# Shaping a Minibinder Against Lumazine Synthase

An aspartate flanked by two aromatic residues, a phenylalanine and a tyrosine, marked the binding site on 6,7-dimethyl-8-ribityllumazine synthase from Phocaeicola vulgatus. The binder was a helical miniprotein of 81 residues. All structures and effects described here were predicted by computation, and none was checked by experiment.

Target sequence: MATAYHNLSDYDFNSVPNAENMRFGIVVSEWNNNITGPLLEGAISTLKKHGAKDKNILVQTVPGSFELTFGSAQMIKSGKVDAVIAIGCVVRGDTPHFDYVCAGTTQGIAQLNAEGDIPVIYGLITTNTMQQAEDRAGGRLGNKGDECAITAIKMLDFKEKLQKTQIF

Starting binder: GADDLLERLARMSPAEQYRAYLEAADVYLEAVQRISEEEYLEMRSEFSRKLAERGVVYESPLDEVSVFVIFFAEMIRAAEQ

A model of the two together, with the target as the first chain:
Amino acid sequence: MATAYHNLSDYDFNSVPNAENMRFGIVVSEWNNNITGPLLEGAISTLKKHGAKDKNILVQTVPGSFELTFGSAQMIKSGKVDAVIAIGCVVRGDTPHFDYVCAGTTQGIAQLNAEGDIPVIYGLITTNTMQQAEDRAGGRLGNKGDECAITAIKMLDFKEKLQKTQIF
Amino acid sequence: GADDLLERLARMSPAEQYRAYLEAADVYLEAVQRISEEEYLEMRSEFSRKLAERGVVYESPLDEVSVFVIFFAEMIRAAEQ
Repeated sequence: MATAYHNLSDYDFNSVPNAENMRFGIVVSEWNNNITGPLLEGAISTLKKHGAKDKNILVQTVPGSFELTFGSAQMIKSGKVDAVIAIGCVVRGDTPHFDYVCAGTTQGIAQLNAEGDIPVIYGLITTNTMQQAEDRAGGRLGNKGDECAITAIKMLDFKEKLQKTQIF
Repeated sequence: GADDLLERLARMSPAEQYRAYLEAADVYLEAVQRISEEEYLEMRSEFSRKLAERGVVYESPLDEVSVFVIFFAEMIRAAEQ
């Protein structure tokens, strides 16, 4: 969660749980790869910084942001991951269907999360200009991929702790 | 219209807004397959004009799209009456 005053990569390192035994799926769109590439690298590097092992990070590409829902669903159904990070970028003007892609992708990811199986982290960059996307993909506002990685670790930790608390 | 919609949205809780969006999204996604690009752009232009008249600016493109999706669904429903 970033604001105009805070960088997307600015977080309390010591507040983040150890991800050593966590398994992550990353679904990344090929469209706007000048943006999604840096986002992917930020996500992977941040997961590893907090203990995630290479063998536990599964990366797959899809053509565009609209396909992130299906890709995420396939990651969930695979049984190979504990959390999914969906990475995409849509800039207004790329297609006359900007609204359609944003609406469909948001609805799809929201539905997957409402089903309550494993967390699907929403890493879709939606901006009015390419510069705004660049600013958030390793530019002046940091890297959304870093934020997504931290969110994925924290949501998985949330789920694990909730399950254990009911033992009493 | 958009004026009525914006006033109604301002009275809704976040949960009510989300439910309105979900219901509208189904109508929107189905209808966008049936209408021409020209008709779509006309609806988009009308929405933008109504926002300008009220001085409404959304910082988040997703917030604007969400409201537009609701507006679109209402315009489609009204036209089918």

The site ran along a helical stretch of the target from Pro96 to Ala110, bordered by the strand residues Tyr122, Thr126 and Thr127 and the loop residue Arg92. The binder's helix 2 lay along target Tyr100, Ala103 and Gln107, its helix 3 met Pro96 and the central Asp99, and its helix 4 reached across Phe98 to the strands. Each design was built from the best one so far, called the parent, and compared with it.

## Helix 2 and the target's helical face

The first design swapped binder Tyr21 to Phe in helix 2, where the tyrosine had made a hydrogen bond to the backbone of target Ala103. It was a far better predicted binder and became the parent. The phenylalanine rested against target Ala103 and Thr106, and binder Ala25 gained a contact with target Gln107. A buried hydroxyl must give up its water and needs room, so removing it probably let the ring and its helix settle more snugly, outweighing the lost bond.

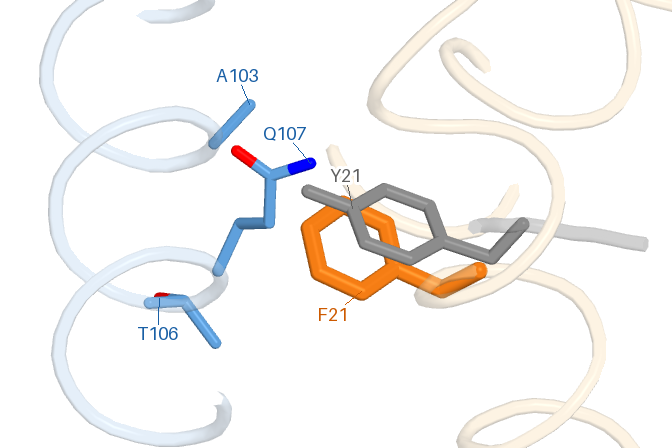
Binder Tyr21 to Phe beside target Ala103, Thr106 and Gln107, with the old side chain gray, the new one orange and the target's residues blue. These views use one predicted model apiece and draw its polar contacts as dashes; only those that persist from model to model count as bonds in the text.

The next design combined Leu22 to Ser, Val32 to Ala and Glu59 to Asp. In helix 2, Leu22 had lain against target Ala110 and Val32 against target Tyr100, while Glu59, in a binder loop, had no regular partner. It ranked far lower, and the parent was kept. The binder could no longer be placed reliably on the target. Trimming two nonpolar side chains may have removed too much contact surface, although the swaps were not separated.

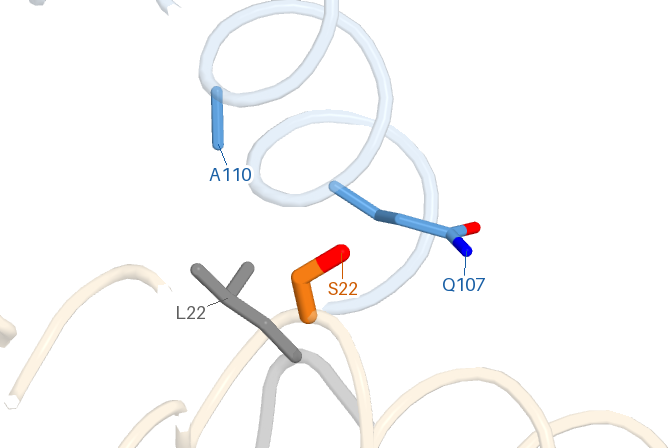
Binder Leu22 to Ser, with target Gln107 and Ala110.

## Helix 4 and the strand residues

Binder Leu62, which had leaned on target Tyr122 from helix 4, was swapped to Ala. The predicted effect was strongly negative, and the swap was dropped. No dependable bound arrangement emerged. A lone methyl group probably could not span the distance to the strand, leaving a gap where the leucine had been.

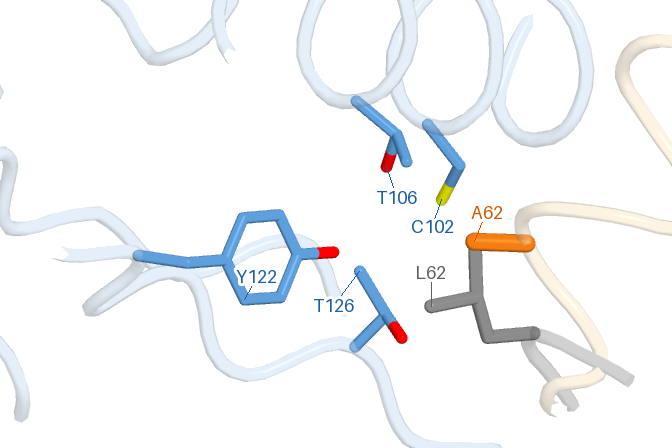
Binder Leu62 to Ala among target Cys102, Thr106, Tyr122 and Thr126.

Farther along helix 4, Ala78 to Arg changed a binder residue with no lasting target contact. This design ranked lower and was set aside. The arginine also stayed clear of the target, while binder Arg44 gained packing against target Asp99 and binder Leu62 lost its contact with target Tyr122. That loss may have mattered, but how a distant swap would cause it was unclear.

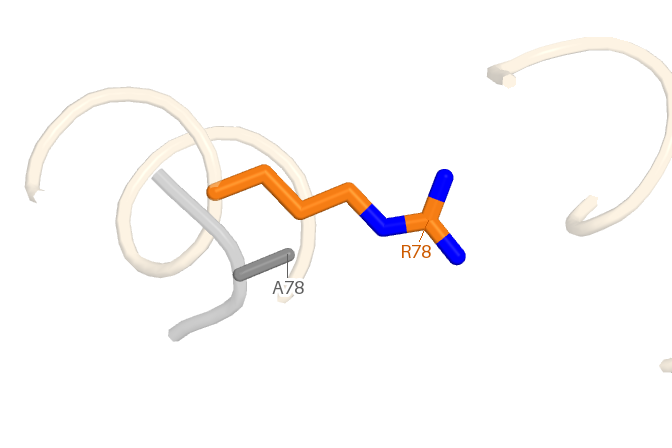
Binder Ala78 to Arg, with no target residue near enough to draw.

Leu29 to Ala, Gln33 to Met and Leu62 to Phe came together. Binder Leu29 had covered target Tyr100 and Gly104, Gln33 had grazed the same tyrosine, and Leu62 had met target Tyr122. The result was a much poorer predicted binder, so the parent stood. Its position on the target was uncertain. A cavity at position 29 or an ill-fitting ring at 62 could have been responsible, but no single swap could be blamed.

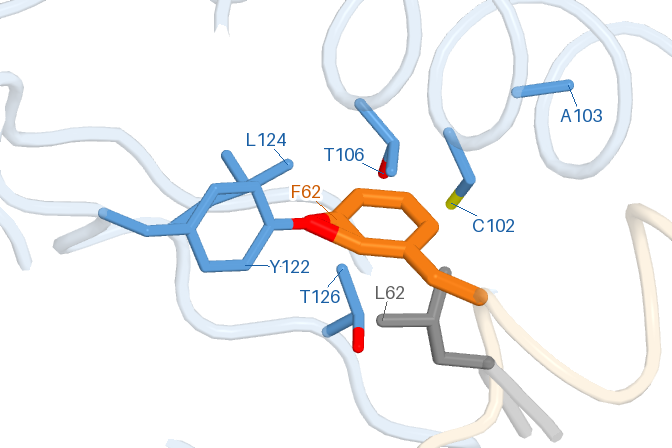
Binder Leu62 to Phe, with target Cys102, Ala103, Thr106, Tyr122, Leu124 and Thr126.

## The rim and the outer surface

Another design carried Tyr18 to Met, Leu41 to Glu and Lys50 to Gln. Binder Tyr18 had brushed target Ala110, and the two helix 3 residues had no consistent contact with the target. It ranked far below the parent and was discarded. With no reliable complex to inspect, the cause remained open. One possibility was that glutamate at position 41 put a charge where helix 3 needed a nonpolar side chain.

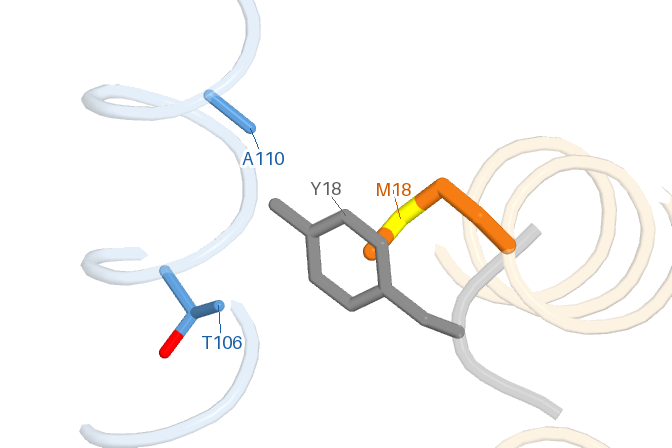
Binder Tyr18 to Met near target Thr106 and Ala110.

Glu80 to Gln removed a negative charge near the binder's C terminus, away from the interface. The predicted effect was negative, and Glu80 stayed. The glutamine found no target partner either, so the contacts did not explain the result.

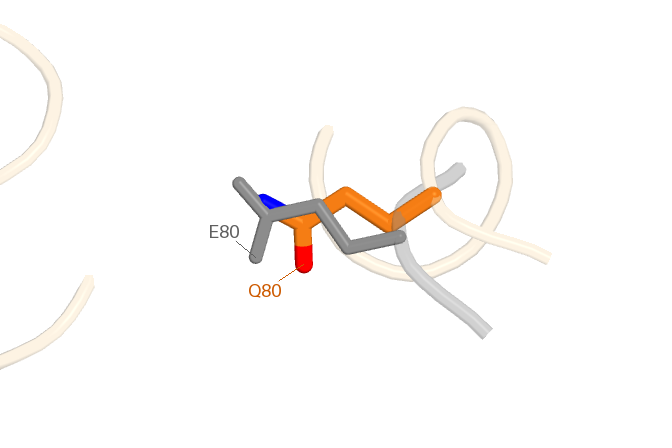
Binder Glu80 to Gln, with no target residue within drawing range.

## The start of helix 4

Leu62 to Gln put a polar side chain of similar size in place of the binder leucine that adjoined target Tyr122. This was a poorer predicted binder and was not kept. The glutamine still lay against target Tyr122 and formed hydrogen bonds to it and to Thr106. Its length may explain why it fared less badly than alanine, while the new bonds probably failed to repay the cost of burying an amide.

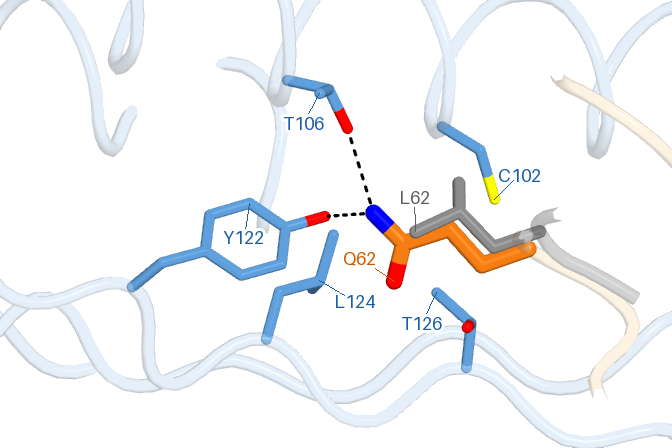
Binder Leu62 to Gln, with target Cys102, Thr106, Tyr122, Leu124 and Thr126.

The neighboring swap, Pro61 to His, altered a binder residue nestled against target Phe98, Thr127 and Asn128. The design ranked far lower, and proline was retained. The complex had no well-defined geometry. Proline is compact and suits the first turn of a helix, so the larger, more polar histidine may have disturbed both the fit and the local backbone.

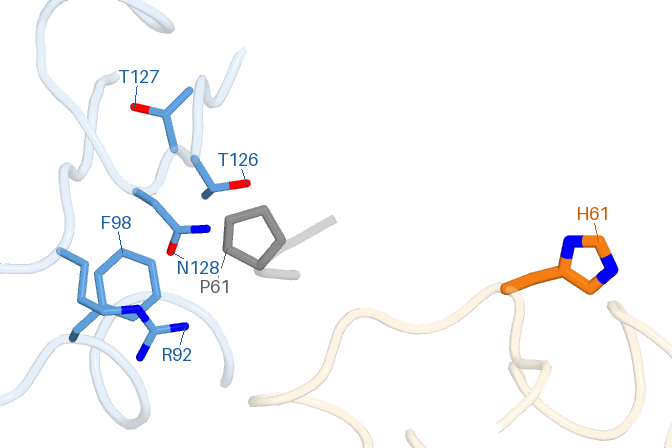
Binder Pro61 to His, overlaid on the parent's pose, with target Arg92, Phe98, Thr126, Thr127 and Asn128.

## The central helix and its flanking charges

Phe21 to Trp, Arg44 to Asp and Val69 to Phe were made at once. Binder Phe21 had contacted target Ala103 and Thr106, and Val69 had just reached Ala103. Binder Arg44 had formed a salt bridge with target Asp99, despite lying near the like charge of target Arg92. The predicted effect was large and negative, leaving the parent in place. No trustworthy placement was found. An aspartate facing Asp99 would be expected to repel it, and the two enlarged side chains may also have crowded the target helix.

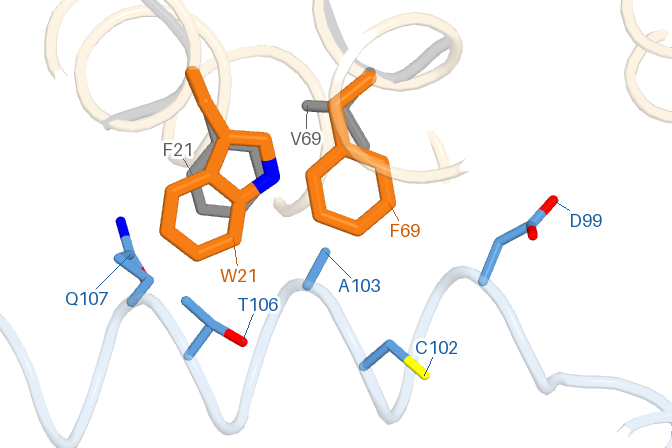
Binder Phe21 to Trp and Val69 to Phe, overlaid on the parent's pose, with target Asp99, Cys102, Ala103, Thr106 and Gln107.

The following design joined Leu29 to Tyr, Pro61 to Ser and Glu64 to Tyr. Leu29 had sat against target Tyr100 and Gly104, Pro61 against target Phe98, Thr127 and Asn128, and Glu64 had made a salt bridge with target Arg92. It was a far poorer predicted binder and went no further. Its binding mode was unresolved. Added bulk at 29, loss of the proline ring and loss of the charge pair were all plausible causes.

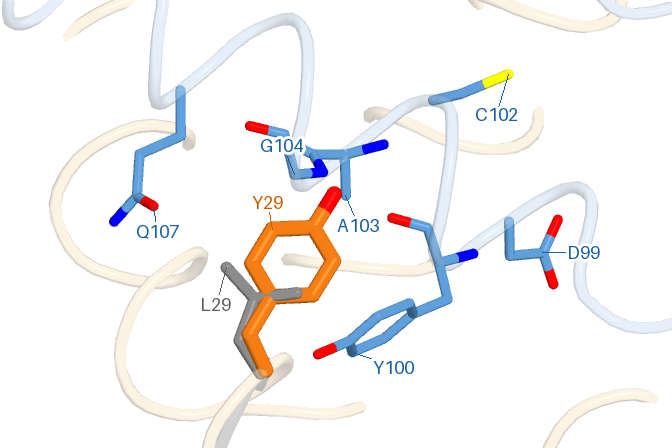
Binder Leu29 to Tyr, overlaid on the parent's pose, with target Asp99, Tyr100, Cys102, Ala103, Gly104 and Gln107.

Ser66 to Leu enlarged a helix 4 residue that had made no sustained contact with the target. It ranked higher, and this design, carrying Phe21 and Leu66, became the parent. The leucine reached target Thr106. Binder Leu62 shifted from target Tyr122 to Cys102 and Thr126, and binder Arg44 added packing against target Asp99. The longer nonpolar side chain probably filled space beside the threonine that serine had left open.

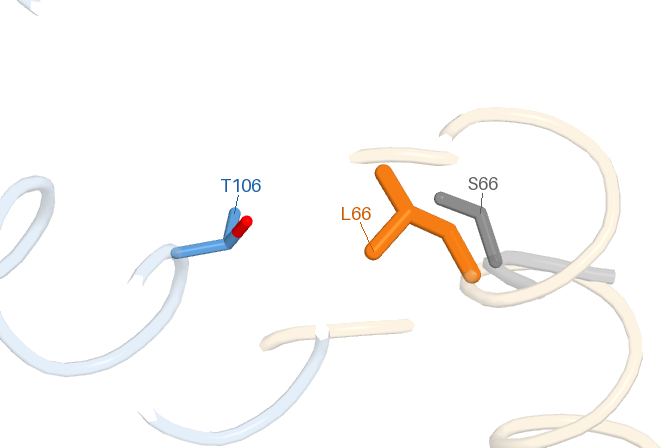
Binder Ser66 to Leu beside target Thr106.

## The connecting loop and helix 1

In the binder loop leading into helix 4, Ser60, which had no regular target partner, was swapped to Asp. The ranking hardly moved, so the parent was unchanged. The aspartate skimmed target Thr126, and binder Pro61 picked up target Asn128. Meanwhile, packing was lost between binder Arg44 and target Asp99 and between binder Leu62 and target Thr126. These small gains and losses may have cancelled.

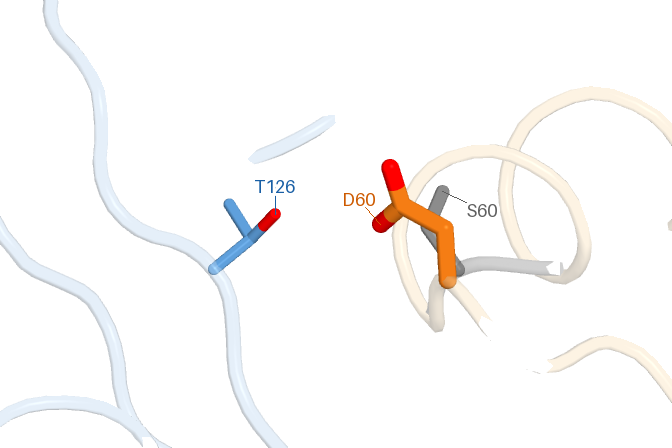
Binder Ser60 to Asp beside target Thr126.

Glu7 to Asp shortened a side chain in binder helix 1, outside the interface. The predicted effect was about neutral, and the swap was not adopted. Asp7 kept the charge and likewise stayed off the target, which probably explained the indifference.

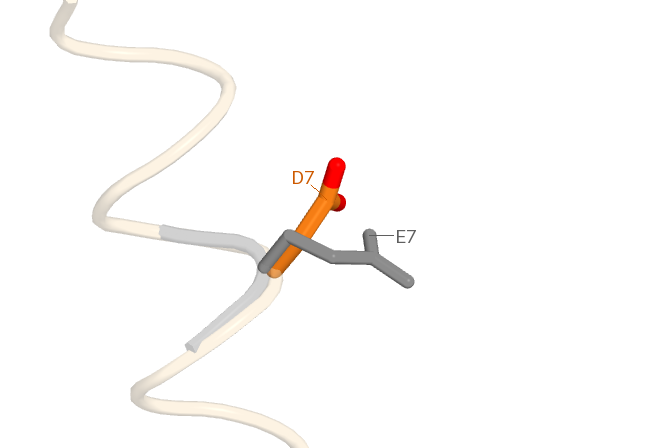
Binder Glu7 to Asp, with no target residue close enough to show.

## Around target Asp99

Tyr40 to Phe, Arg44 to Glu and Val65 to Ile changed binder residues surrounding target Asp99. Tyr40 had hydrogen-bonded to it and touched target Pro96, Arg44 had supplied its salt bridge, and Val65 had fitted against it and target Phe98 and Cys102. This design ranked much lower and was rejected. It could not be positioned with confidence. Removing a hydroxyl and reversing a charge probably left the aspartate facing repulsion without its polar partners, although the larger isoleucine could also have contributed.

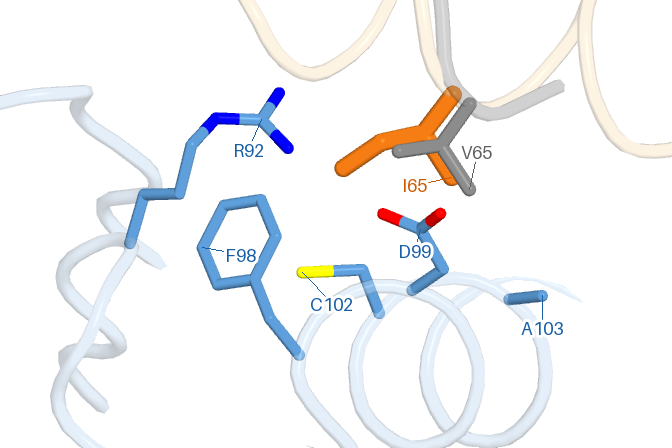
Binder Val65 to Ile, with target Arg92, Phe98, Asp99, Cys102 and Ala103.

## The two ends of the helical face

Tyr18 to Met, Leu22 to Ile and Phe68 to Trp formed the next design. Binder Tyr18 and Leu22 had both rested on target Ala110 in this parent, and Phe68 had lightly touched target Asp99. It was a better predicted binder, and all three swaps passed into the new parent. Met18 lay against target Thr106, while Ile22 made only glancing contact with Ala110, as did Trp68 with Asp99. The flexible methionine may have improved the cover over Thr106, but the gain could be assigned only to the group. Its presence here also suggested that Leu41 to Glu or Lys50 to Gln had harmed the earlier Met18 design.

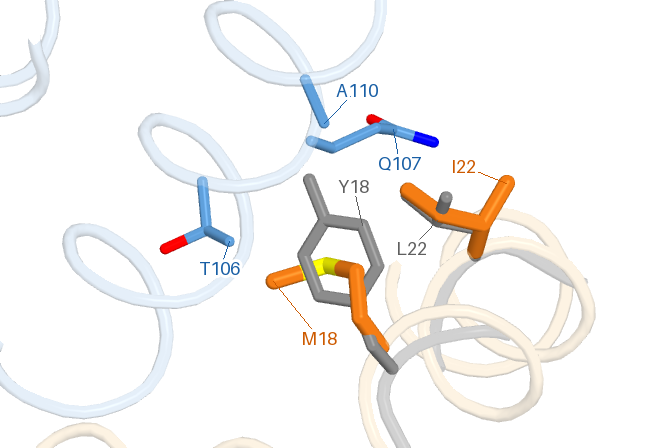
Binder Tyr18 to Met and Leu22 to Ile, with target Thr106, Gln107 and Ala110.

Val32 to Ala was then made alone, at the binder position that abutted target Tyr100. It ranked about level with the parent, which was kept. Alanine still reached the tyrosine ring, so a methyl group seemed sufficient. This pointed to Leu22 to Ser, or perhaps Glu59 to Asp, as the trouble in the earlier design containing Ala32, though the parents differed.

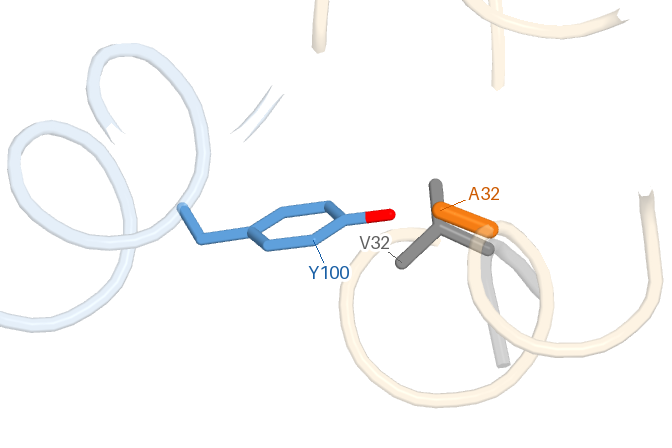
Binder Val32 to Ala beside target Tyr100.

## The interface as a whole

The best design overall carried Tyr18 to Met, Tyr21 to Phe, Leu22 to Ile, Ser66 to Leu and Phe68 to Trp. It ranked far higher than the starting binder, and its interface was predicted with confidence.

Final binder: GADDLLERLARMSPAEQMRAFIEAADVYLEAVQRISEEEYLEMRSEFSRKLAERGVVYESPLDEVLVWVIFFAEMIRAAEQ

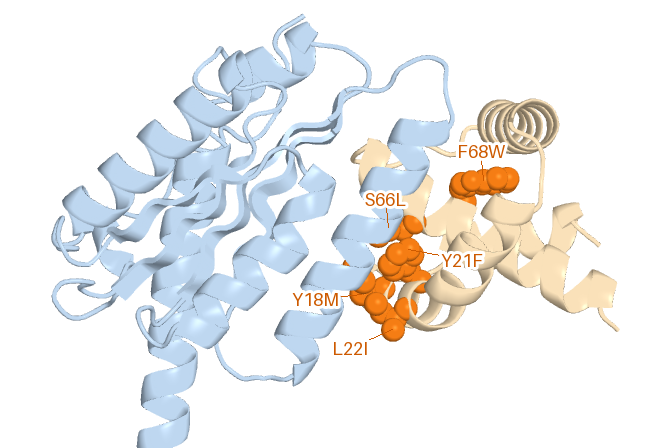
The whole final complex, with the target pale blue, the binder pale orange and the side chains that differ from the start as orange spheres.

The predictions favored nonpolar cover over target Ala103 and Thr106. The clearest evidence came from single swaps in the binder, with phenylalanine preferred to tyrosine at 21 and leucine to serine at 66. Met18 joined the same patch, although its own contribution was not isolated. Against target Phe98 and the strands, the predictions favored a compact proline at binder position 61 and a full-length aliphatic leucine at 62. Position 32, beside target Tyr100, accepted either valine or alanine.

At the charged part of the site, the favored designs kept binder Tyr40 and Arg44 as polar partners for target Asp99, with Val65 alongside, and binder Glu64 opposite target Arg92. They also kept Leu29, Leu41 and an aliphatic residue at 22. Support for all of these was less direct, because they were changed only in combinations.

The predictions argued against shrinking Leu62 or making it polar, against histidine at 61 and, more tentatively, against an acid at 44 or several bulky additions facing the target helix. Even swaps away from the target, at 78 and 80, carried a predicted cost. At both 21 and 62, a well-fitted nonpolar side chain was preferred to one that offered hydrogen bonds.